# A Guided Walk Along a Minibinder's Interface with a Bacterial YecA Family Protein

The surface under the binder is mostly helical, with a few loops at its edges. Greasy side chains form its middle, and many acidic residues surround them, so a binder here has both oily patches to cover and negative charges to answer. The target is a YecA family protein from Microbulbifer, possibly one domain of it. The binder is a 66-residue minibinder with two helices and loops around them. Structures and binding outcomes alike were computed, and none of them is a laboratory result.

Target sequence: MTNNLSEFDKLANGILAAGGHTSPSELHGFVCGVLAAGARPDRRRWQDELGQLLDLDAVPADLSAEFQRIAEESAAQLNDRNFDFRLLLAEDSDISERALSLGLWCQGFLHGFGVGAYQGELPPTSKEALEDLSAVSQVDADAVSEGEEAEHQLLEVEEFVRVAVMNIFTETAPRPASGSKGATLH

Starting binder: SRLFNLDGGGGDDEEAEERFARLLFYKLDRMMRENPRMTPEMLRAYYQSLLRRFPRYRDIIEEFMQ

This is the structural model for those sequences.
């Protein structure tokens, strides 16, 4: 029998082998946040952003290629709007680790949205959604009790984050014309 | 304590769990209906998917489908 590593685990292993410590969830959230702000970095810009995100002077070519693939797939999923967009989250782990990965995903998304420098007036619904994502990013995973209630809540919040991000992307992309202060809104 | 705080508070019983789920579904419904790129057909397809994912909240979800 072959064991197939999840996409999360494969990426985590690659980051660790490069000497980085960033969660795959935070990395994926960051990519989606940049895209949701309307930015479309080229290959070199994505590589520079990956190096900064991982705090590495030099990013191995294989990891850089994987990051480019993730950025392309995320853009395709978000543009398709067929509700197949998926968050890259920890799986086969206890609820505390899964909740942490969702919080880190949101943290990365907010960071990437800032880096993407959205240049416009945020629609009220997007502004509220970003505030809700900020609240999710502040989860105290160490305080999580095991149980059905927590499992139900995690699934519900995961779905909320997924759809909220798709909605933000739809309302803010393509990037507005220059000259506005959208980056100050988060 | 509550895993996520999206409304600044909450209870510890089944009624609180249901209120939390209802709040989230309300937020999603509002976001999608206020989105000018969301068609009625897309919205209906989304709710059918939601019913499959959250069968325990069928009555709540169906209220939004009205």
């Amino acid at each position: 029998m072959t064991n197939n590593l999840s996409e999360f685990d494969k990426l985590a292993n690659g980051i660790l082998a490069a000497g980085g410590h960033t969660s795959p969830s935070e990395l994926h959230g960051f990519v989606c946040g940049v895209l949701a702000a309307g930015a479309r970095p080229d290959r070199r810009r994505w590589q520079d952003e990956l190096g900064q995100l991982l705090d590495l002077d030099a990013v191995p070519a294989d990891l850089s290629a994987e990051f480019q693939r993730i950025a392309e797939e995320s853009a395709a999923q978000l543009n398709d709007r067929n509700f197949d967009f998926r968050l890259l989250l920890a799986e086969d782990s206890d609820i505390s680790e899964r909740a942490l990965s969702l919080g880190l995903w949101c943290q990365g998304f907010l960071h990437g949205f800032g880096v993407g420098a959205y240049q416009g007036e945020l629609p009220p619904t997007s502004k509220e959604a970003l505030e809700d994502l900020s609240a999710v990013s502040q989860v105290d995973a160490d305080a999580v009790s095991e149980g059905e209630e927590a499992e139900h809540q995690l699934l519900e919040v995961e779905e909320f984050v997924r759809v909220a991000v798709m909605n933000i992307f739809t309302e803010t992309a393509p990037r507005p014309a220059s000259g506005s202060k959208g980056a100050t809104l988060h | 304590s509550r895993l996520f705080n999206l409304d600044g508070g909450g209870g510890d019983d089944e009624e609180a769990e249901e209120r939390f789920a209802r709040l989230l579904f309300y937020k999603l419904d509002r976001m999608m209906r206020e989105n000018p790129r969301m068609t009625p057909e897309m919205l209906r397809a989304y709710y059918q998917s939601l019913l499959r994912r959250f069968p325990r909240y069928r009555d709540i979800i169906e209220e939004f489908m009205q």

On the target, Phe160, Val163 and Ala164 offered a greasy strip, with Glu156 and Glu159 nearby. Leu102, Val136, Val139, Leu154 and Val157 offered another oily area, and Glu128 and Asp132 added negative charge. In the starting model, the binder's Phe4 filled the second area, its helix 1 covered the strip, and its helix 2 reached Phe83 and Glu159. This design was the first current lead.

## Helix 1 over the greasy strip

The first variant combined Met31Val, Met32Ser and Arg53Lys. In the current lead, the binder's Met31 touched the target's Phe160, Ala164 and Asn167, and Met32 touched Val163. Arg53, on helix 2, formed a salt bridge with Glu159. What this trio did, basically, was reduce predicted binding by a large margin, so the current lead stayed. Val31 lost Phe160 and Ala164, Ser32 hardly reached Val163, and Lys53 still paired with Glu159. The smaller side chains on helix 1 probably covered less of the oily strip, though the three effects cannot be separated.

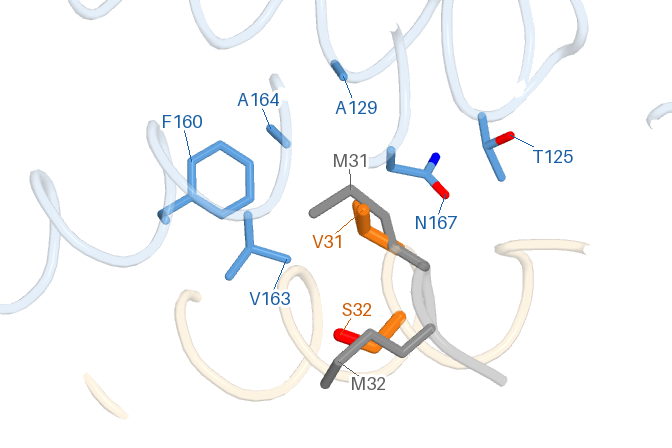
Close-up of Met31Val and Met32Ser near the target's Phe160, Val163, Ala164 and Asn167, with the old side chains gray, the new ones orange and the target's residues blue. The close-ups each come from a single predicted structure, whose polar contacts are dashed; only those that persist from model to model count as bonds in the text.

The next variant held one replacement, Lys27Arg, also on helix 1. Lys27 formed a salt bridge with the target's Asp132 and lay against Phe160. When Lys27Arg was introduced, the predicted complex was weaker, and the current lead was unchanged. Arg27 kept both contacts and even added a salt bridge with Glu128. The contacts therefore do not explain the loss. The binder's Phe4 also shifted, leaving Leu102, Val139 and Leu154 for Asp132 and Phe160.

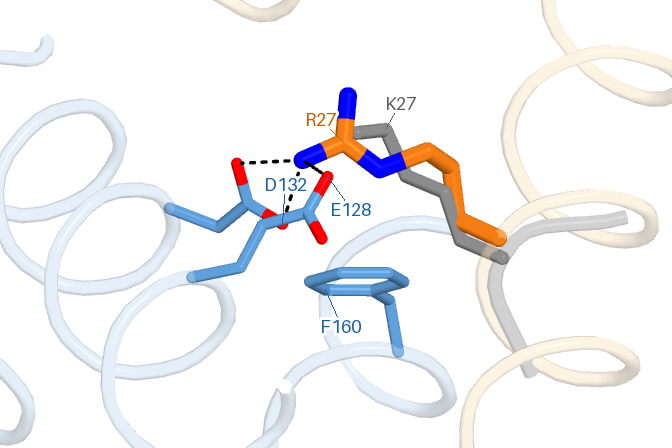
Close-up of Lys27Arg beside the target's Glu128, Asp132 and Phe160.

## Helix 2, the N-terminal loop and the turn between helices

Next came Tyr46Lys, Leu50Arg and Phe54Leu together. On helix 2, Tyr46 lay against the target's Phe83 and Val163 and hydrogen-bonded to Glu159, which Leu50 also touched. Phe54, in the loop that follows, covered Leu155, Glu156 and Glu159. The binder with these replacements was a far weaker predicted hit than the current lead, which remained in place. The model could not place the new side chains reliably, so their contacts are unknown. Swapping two large aromatics and a leucine for charged or smaller groups may have cost greasy contact.

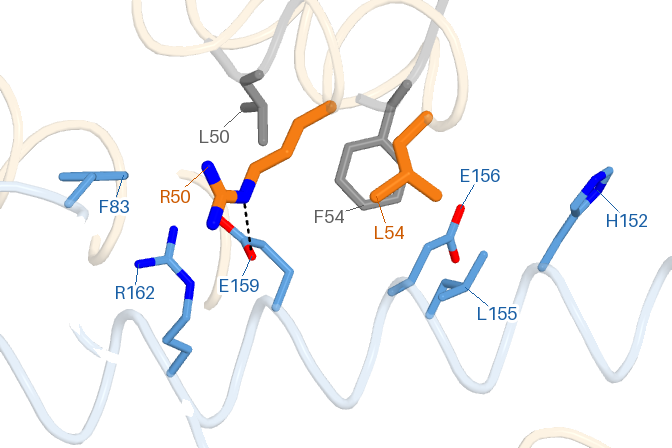
Close-up of Leu50Arg and Phe54Leu near the target's Phe83, Leu155, Glu156, Glu159 and Arg162.

The walk then moved to the N-terminal loop with Leu3Phe. Leu3 sat against the target's Ala99, Val144, Gln153 and Leu154, and its backbone hydrogen-bonded to Gln153. What Leu3Phe did, basically, was leave predicted binding about where it was, and the current lead carried on. Phe3 made no lasting contact of its own, while the neighboring Phe4 moved toward Ala135 and Phe160. Why the lost contacts cost so little is not clear from the model.

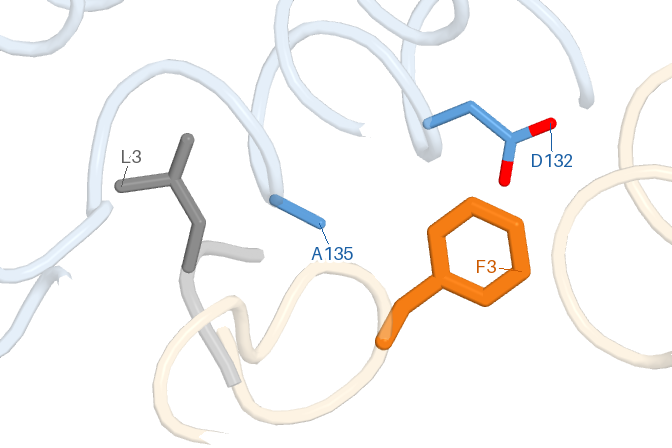
Close-up of Leu3Phe near the target's Asp132 and Ala135, with the old binder laid onto the new pose.

Another variant joined Ala21Glu on helix 1, Arg37Tyr in the turn between the helices, and Tyr46Ser on helix 2. Ala21 only grazed the target's Glu156. Arg37 lay on Thr170 and hydrogen-bonded to the backbone of Ala173, and Tyr46 had the contacts described above. When the three were introduced, the complex was predicted to be much weaker, and the current lead held. Glu21 now faced the like charge of Glu156. Tyr37 leaned on Thr170, Glu171 and Arg175, while Ser46 kept Phe83 but lost Val163 and Glu159. The repulsion and the shortened side chain at 46 are both plausible causes, and the variant cannot rank them.

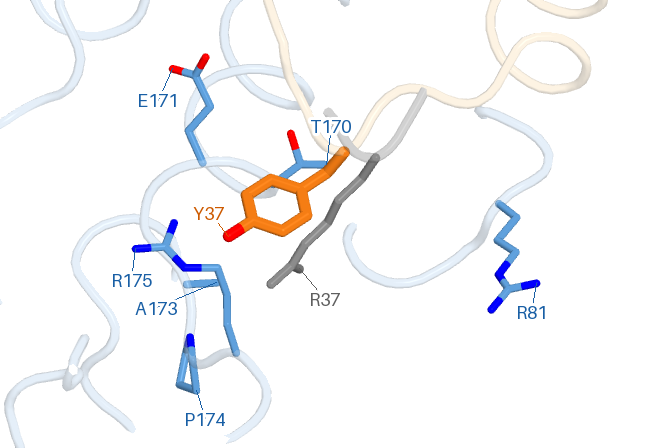
Close-up of Arg37Tyr near the target's Thr170, Glu171, Ala173 and Arg175.

## From helix 1 back to the N-terminal loop

Leu24Arg, Met31Leu and Tyr57Trp were tried together. Leu24 covered the target's Glu156, Val157 and Phe160, and Met31 lay on Phe160, Ala164 and Asn167. Tyr57, in the loop after helix 2, touched Glu156 and hydrogen-bonded to it. The binder with this set was a predicted hit comparable to the current lead, which was kept. Arg24 gave up Phe160 but gained a salt bridge with Glu156, Leu31 added Val163, and Trp57 kept its partner. The new charge pair may have offset the lost greasy contact.

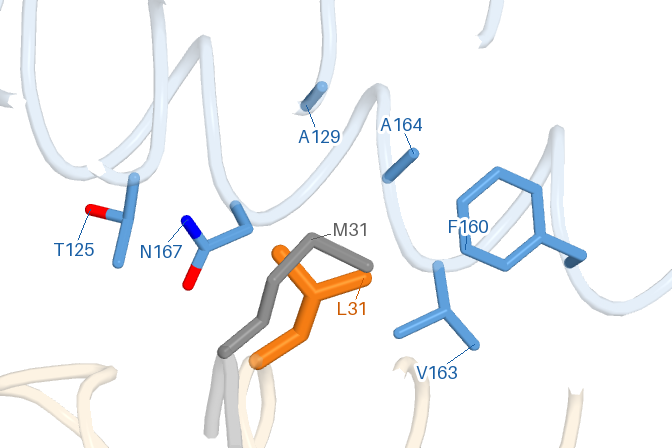
Close-up of Met31Leu near the target's Phe160, Val163, Ala164 and Asn167.

Phe4Tyr, Glu17Gln and Arg53Tyr formed the next set. Phe4 was buried among the target's Leu102, Val136, Val139, Gln153, Leu154 and Val157, with its backbone hydrogen-bonded to Gln153. Glu17 lay by Glu149, and Arg53 paired with Glu159. What this set did, basically, was reduce predicted binding by a large margin, leaving the current lead as it was. Tyr4 kept only Val136 and Val157 and added Phe160. Gln17 stayed near Glu149, and Tyr53 hydrogen-bonded to Arg86 instead of pairing with Glu159. A polar group in an oily area and a lost salt bridge could each have hurt.

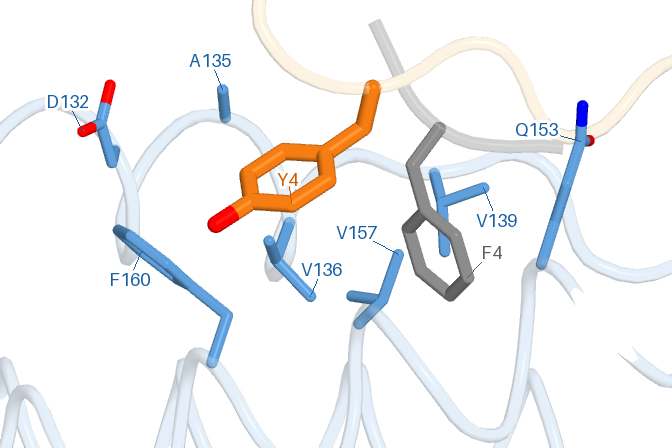
Close-up of Phe4Tyr near the target's Val136, Val139, Gln153, Val157 and Phe160.

Leu6Ile followed, a small change in the same loop, where Leu6 touched the target's Asp132. When Leu6Ile was introduced, the complex was predicted to be no different in strength, and the current lead stood. Ile6 turned to Val144, Ala150, Leu154 and Val157. The two side chains are alike in size and greasiness, which probably explains the small effect.

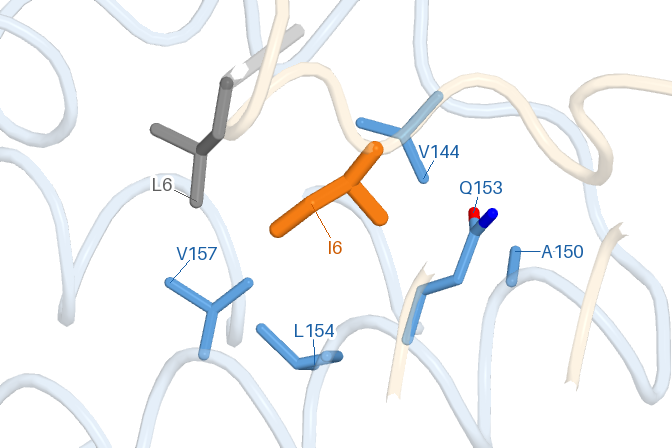
Close-up of Leu6Ile near the target's Val144, Ala150, Leu154 and Val157, with the old binder laid onto the new pose.

## Both helices and the chain's first residues

The next variant carried Lys27Phe, Leu28Gly and Tyr57Asn. Lys27 paired with the target's Asp132 and lay on Phe160, Leu28 covered Phe160 and Val163, and Tyr57 met Glu156. The binder with these replacements was a far weaker predicted hit than the current lead, which did not change. No trustworthy placement emerged for the new residues. Phenylalanine cannot form a salt bridge and glycine has no side chain to cover the strip, so lost contact there is a reasonable guess.

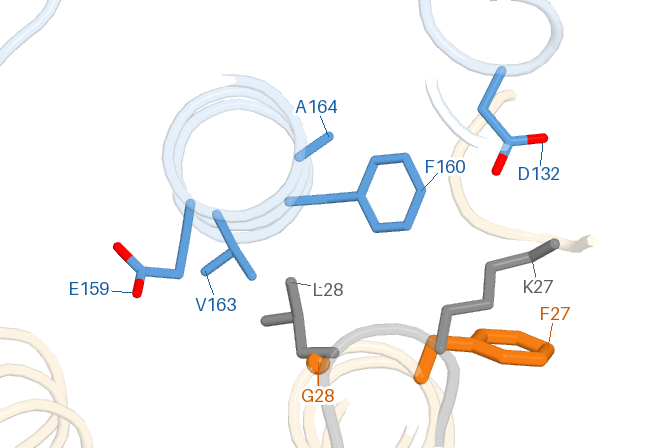
Close-up of Lys27Phe and Leu28Gly near the target's Asp132, Phe160, Val163 and Ala164.

Tyr46Asn then tested helix 2 alone. Tyr46 still touched the target's Phe83 and Val163 and hydrogen-bonded to Glu159. What Tyr46Asn did, basically, was reduce predicted binding, and the current lead survived. Asn46 kept Phe83 but lost the other two partners. It is smaller and has no aromatic ring, the likeliest reason for the drop.

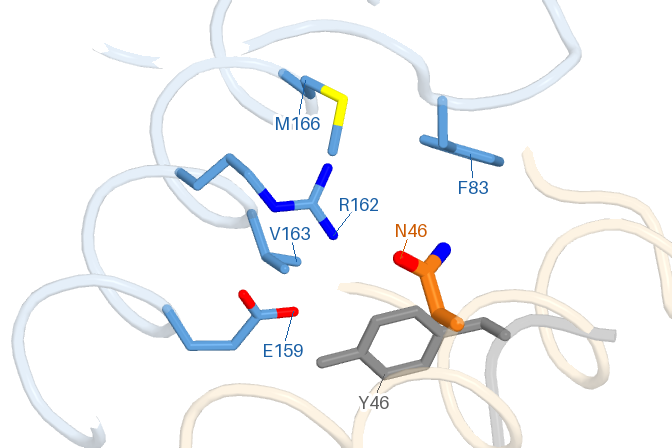
Close-up of Tyr46Asn near the target's Phe83, Glu159 and Val163.

Arg2Ala changed a residue near the start of the chain that only brushed the target's Gln153. When Arg2Ala was introduced, the complex was predicted to be about as tight as before, and the current lead was retained. Ala2 made no lasting contact. The side chain had little to lose, which fits the result.

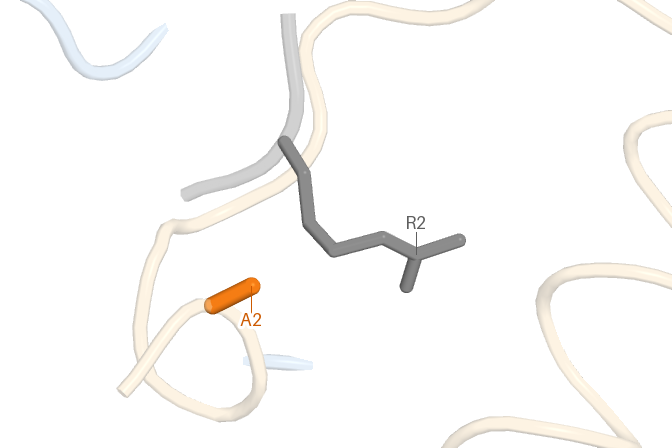
Close-up of Arg2Ala, with the old binder laid onto the new pose and no target residue near enough to draw.

Glu17Gln, Ala21Ile and Met32Leu were then combined on helix 1. Glu17 lay by the target's Glu149, Ala21 just grazed Glu156, and Met32 touched Val163. The binder with this trio was a stronger predicted hit than the current lead, and it became the new one. Ile21 now covered Gln153 and Glu156, Leu32 reached Phe83 as well as Val163, and Gln17 sat loosely by Glu149 and Gln153. Elsewhere, the binder's Arg56 formed a salt bridge with Glu149. Added greasy contact and one less negative charge near Glu149 may both have helped, but the shares are unknown.

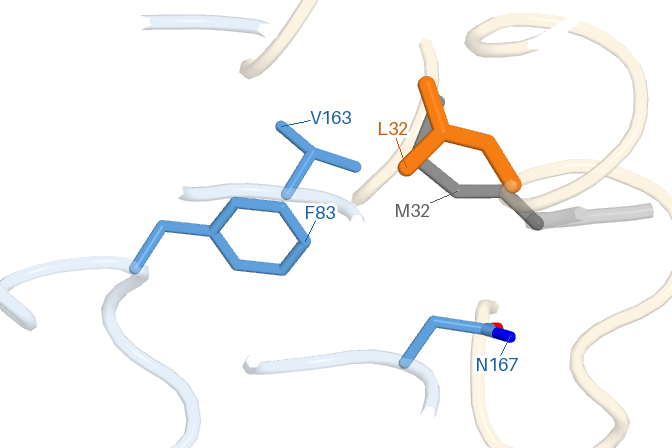
Close-up of Met32Leu near the target's Phe83, Val163 and Asn167.

On this new lead, Leu50Phe was tried on helix 2, where Leu50 rested against the target's Glu159. What Leu50Phe did, basically, was reduce predicted binding, so the current lead stayed. Phe50 touched the same residue, and the changes elsewhere were mixed. The larger ring may have fitted less well, but the contacts do not show it.

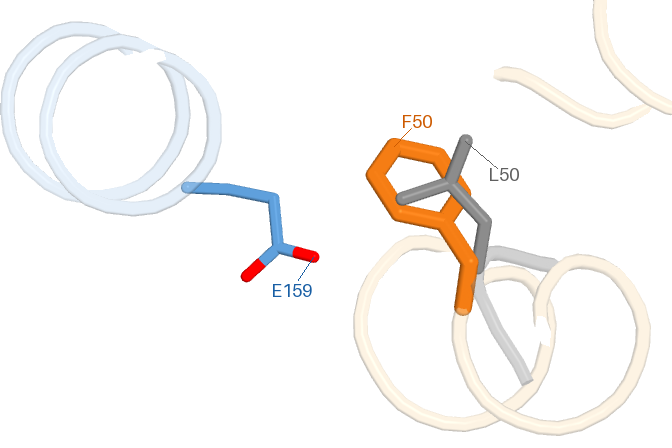
Close-up of Leu50Phe beside the target's Glu159.

## The loop after helix 2 and the outer edges

Tyr57Asp changed the loop after helix 2, where Tyr57 now lay against the target's His152. When Tyr57Asp was introduced, the complex was predicted to be tighter, and this variant became the current lead. Asp57 hydrogen-bonded to His152, though it also sat near the like charge of Glu156. The new polar contact probably outweighed that repulsion.

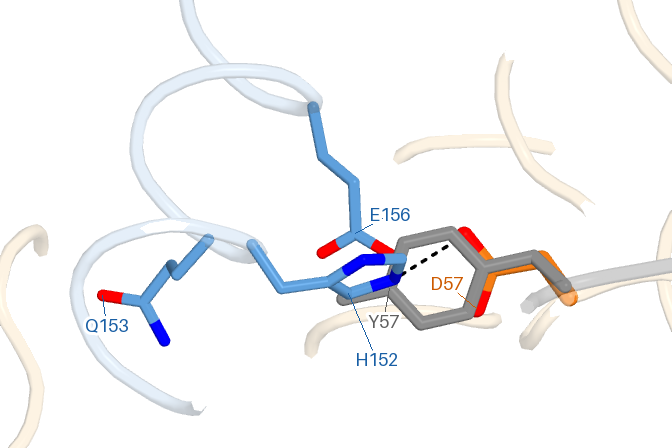
Close-up of Tyr57Asp near the target's His152, Gln153 and Glu156.

Leu6Lys, Phe20Leu and Arg37Asn were next introduced together. Leu6 touched the target's Asp132 and Phe160, and Phe20 covered Gln153 and Val157. Arg37 lay on Thr170 and hydrogen-bonded to the backbone of Asn79. The binder with this set was a predicted hit comparable to the current lead, which was kept. Lys6 moved to Ala143, Leu20 had no lasting contact, and Asn37 only brushed Thr170 and Arg175. The binder's Leu3 and Phe4 gained some contacts, but nothing clearly accounts for the even result.

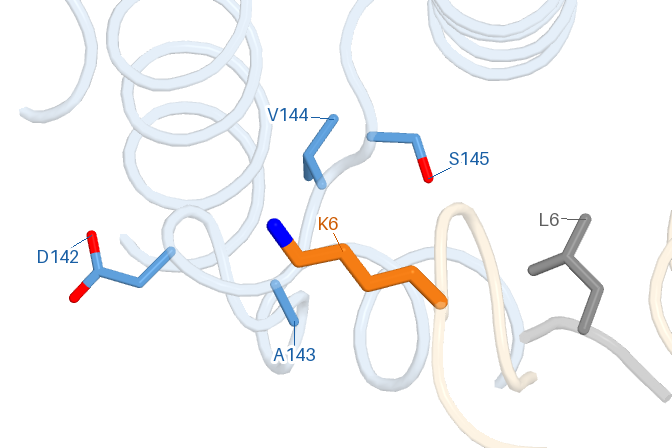
Close-up of Leu6Lys near the target's Ala143 and Val144, with the old binder laid onto the new pose.

Leu3Phe was now repeated on the newer lead. Leu3 touched the target's Val144, Gln153 and Leu154, and its backbone hydrogen-bonded to Gln153. What Leu3Phe did, basically, was leave predicted binding about the same, and the current lead went on unchanged. Phe3 kept the backbone bond, dropped Leu154, and added Ala99 and Ala150. One greasy side chain seems to have stood in for another.

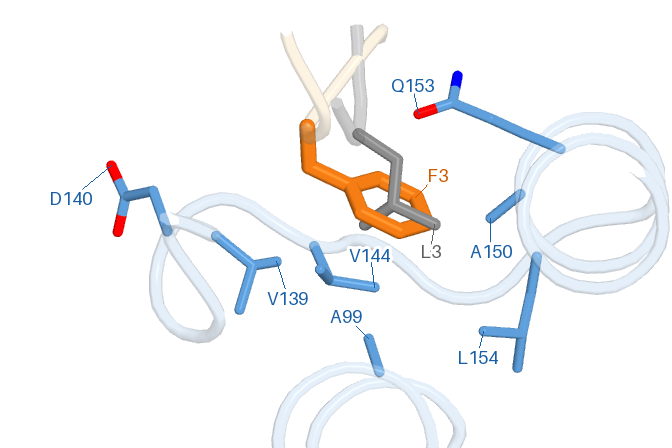
Close-up of Leu3Phe near the target's Ala99, Val144, Ala150, Gln153 and Leu154.

Ala45Glu changed a helix 2 residue with no lasting contact to the target. When Ala45Glu was introduced, the complex was predicted to be no different in strength, and the current lead remained. Glu45 made no lasting contact either, which fits the result.

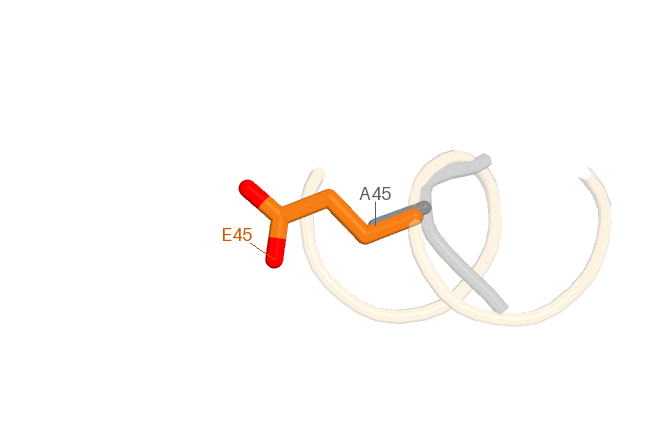
Close-up of Ala45Glu, with no target residue near enough to draw.

Met38Leu, Arg56Glu and Asp57Tyr came together. Met38 touched the target's Phe83, Arg56 paired with Glu149 and lay on His152, and Asp57 hydrogen-bonded to His152. The binder with this set was a weaker predicted hit than the current lead, which stayed in place. Leu38 still met Phe83. Glu56 kept His152 but lost the salt bridge, and Tyr57 only grazed Gln153. Reversing the charge at 56 near Glu149 is a likely cause, along with the lost contact at 57.

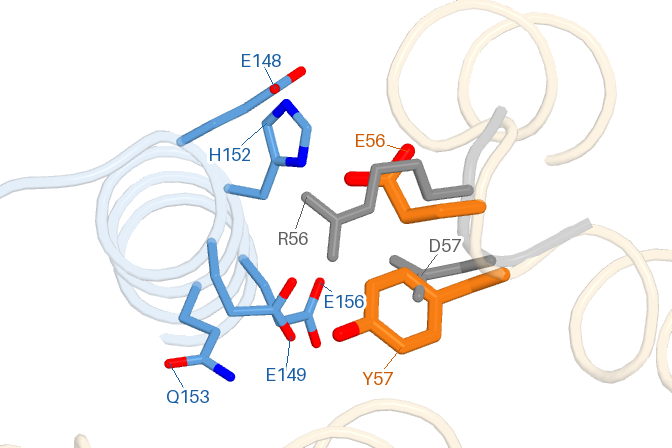
Close-up of Arg56Glu and Asp57Tyr near the target's Glu149, His152, Gln153 and Glu156.

The best-predicted design overall was therefore the one with Glu17Gln, Ala21Ile, Met32Leu and Tyr57Asp.

Best-predicted binder: SRLFNLDGGGGDDEEAQERFIRLLFYKLDRMLRENPRMTPEMLRAYYQSLLRRFPRDRDIIEEFMQ

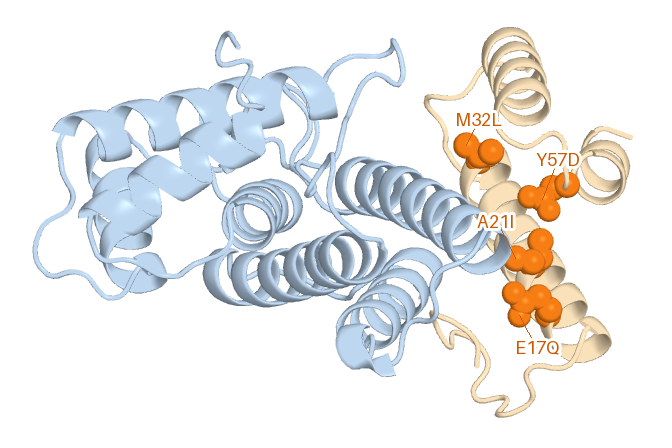
The whole final complex, with the target pale blue, the binder pale orange, and the side chains that differ from the start shown as orange spheres.

## What this target wants from a binder

The predictions favor a greasy helix 1 over the target's Phe160, Val163 and Ala164. Leucine suited position 32 within a successful set, and leucine at 31 was tolerated within another. Smaller or polar replacements there appeared only in a set that did much worse. Isoleucine at 21 belonged to the successful set, while glutamate, facing the target's Glu156, belonged to a poor one.

On helix 2, the clearest lesson is to keep Tyr46, which meets Phe83, Val163 and Glu159. Asparagine alone weakened predicted binding, and lysine and serine appeared only in much weaker sets. Leu50 is also best kept, since phenylalanine alone did worse.

The target's acidic rim favors well-placed positive charge. Lys27 should stay lysine, because even arginine lowered the prediction, for reasons the contacts do not reveal. Arg53 and Arg56 pair with Glu159 and Glu149, and changing them came only with losses, though always in company. Position 57 is an exception to the charge rule: there aspartate, beside His152, was predicted to do better than tyrosine.

Phe4 fills the oily area around Val136 and Val157, and its one replacement, tyrosine, came in a much weaker set. Positions 2, 3 and 45 tolerated the changes tried, as did position 6, with isoleucine alone and with lysine in a set. What the predictions advise against is new negative charge facing the target's glutamates at 21 or 56, and small or polar side chains where the greasy strip needs cover.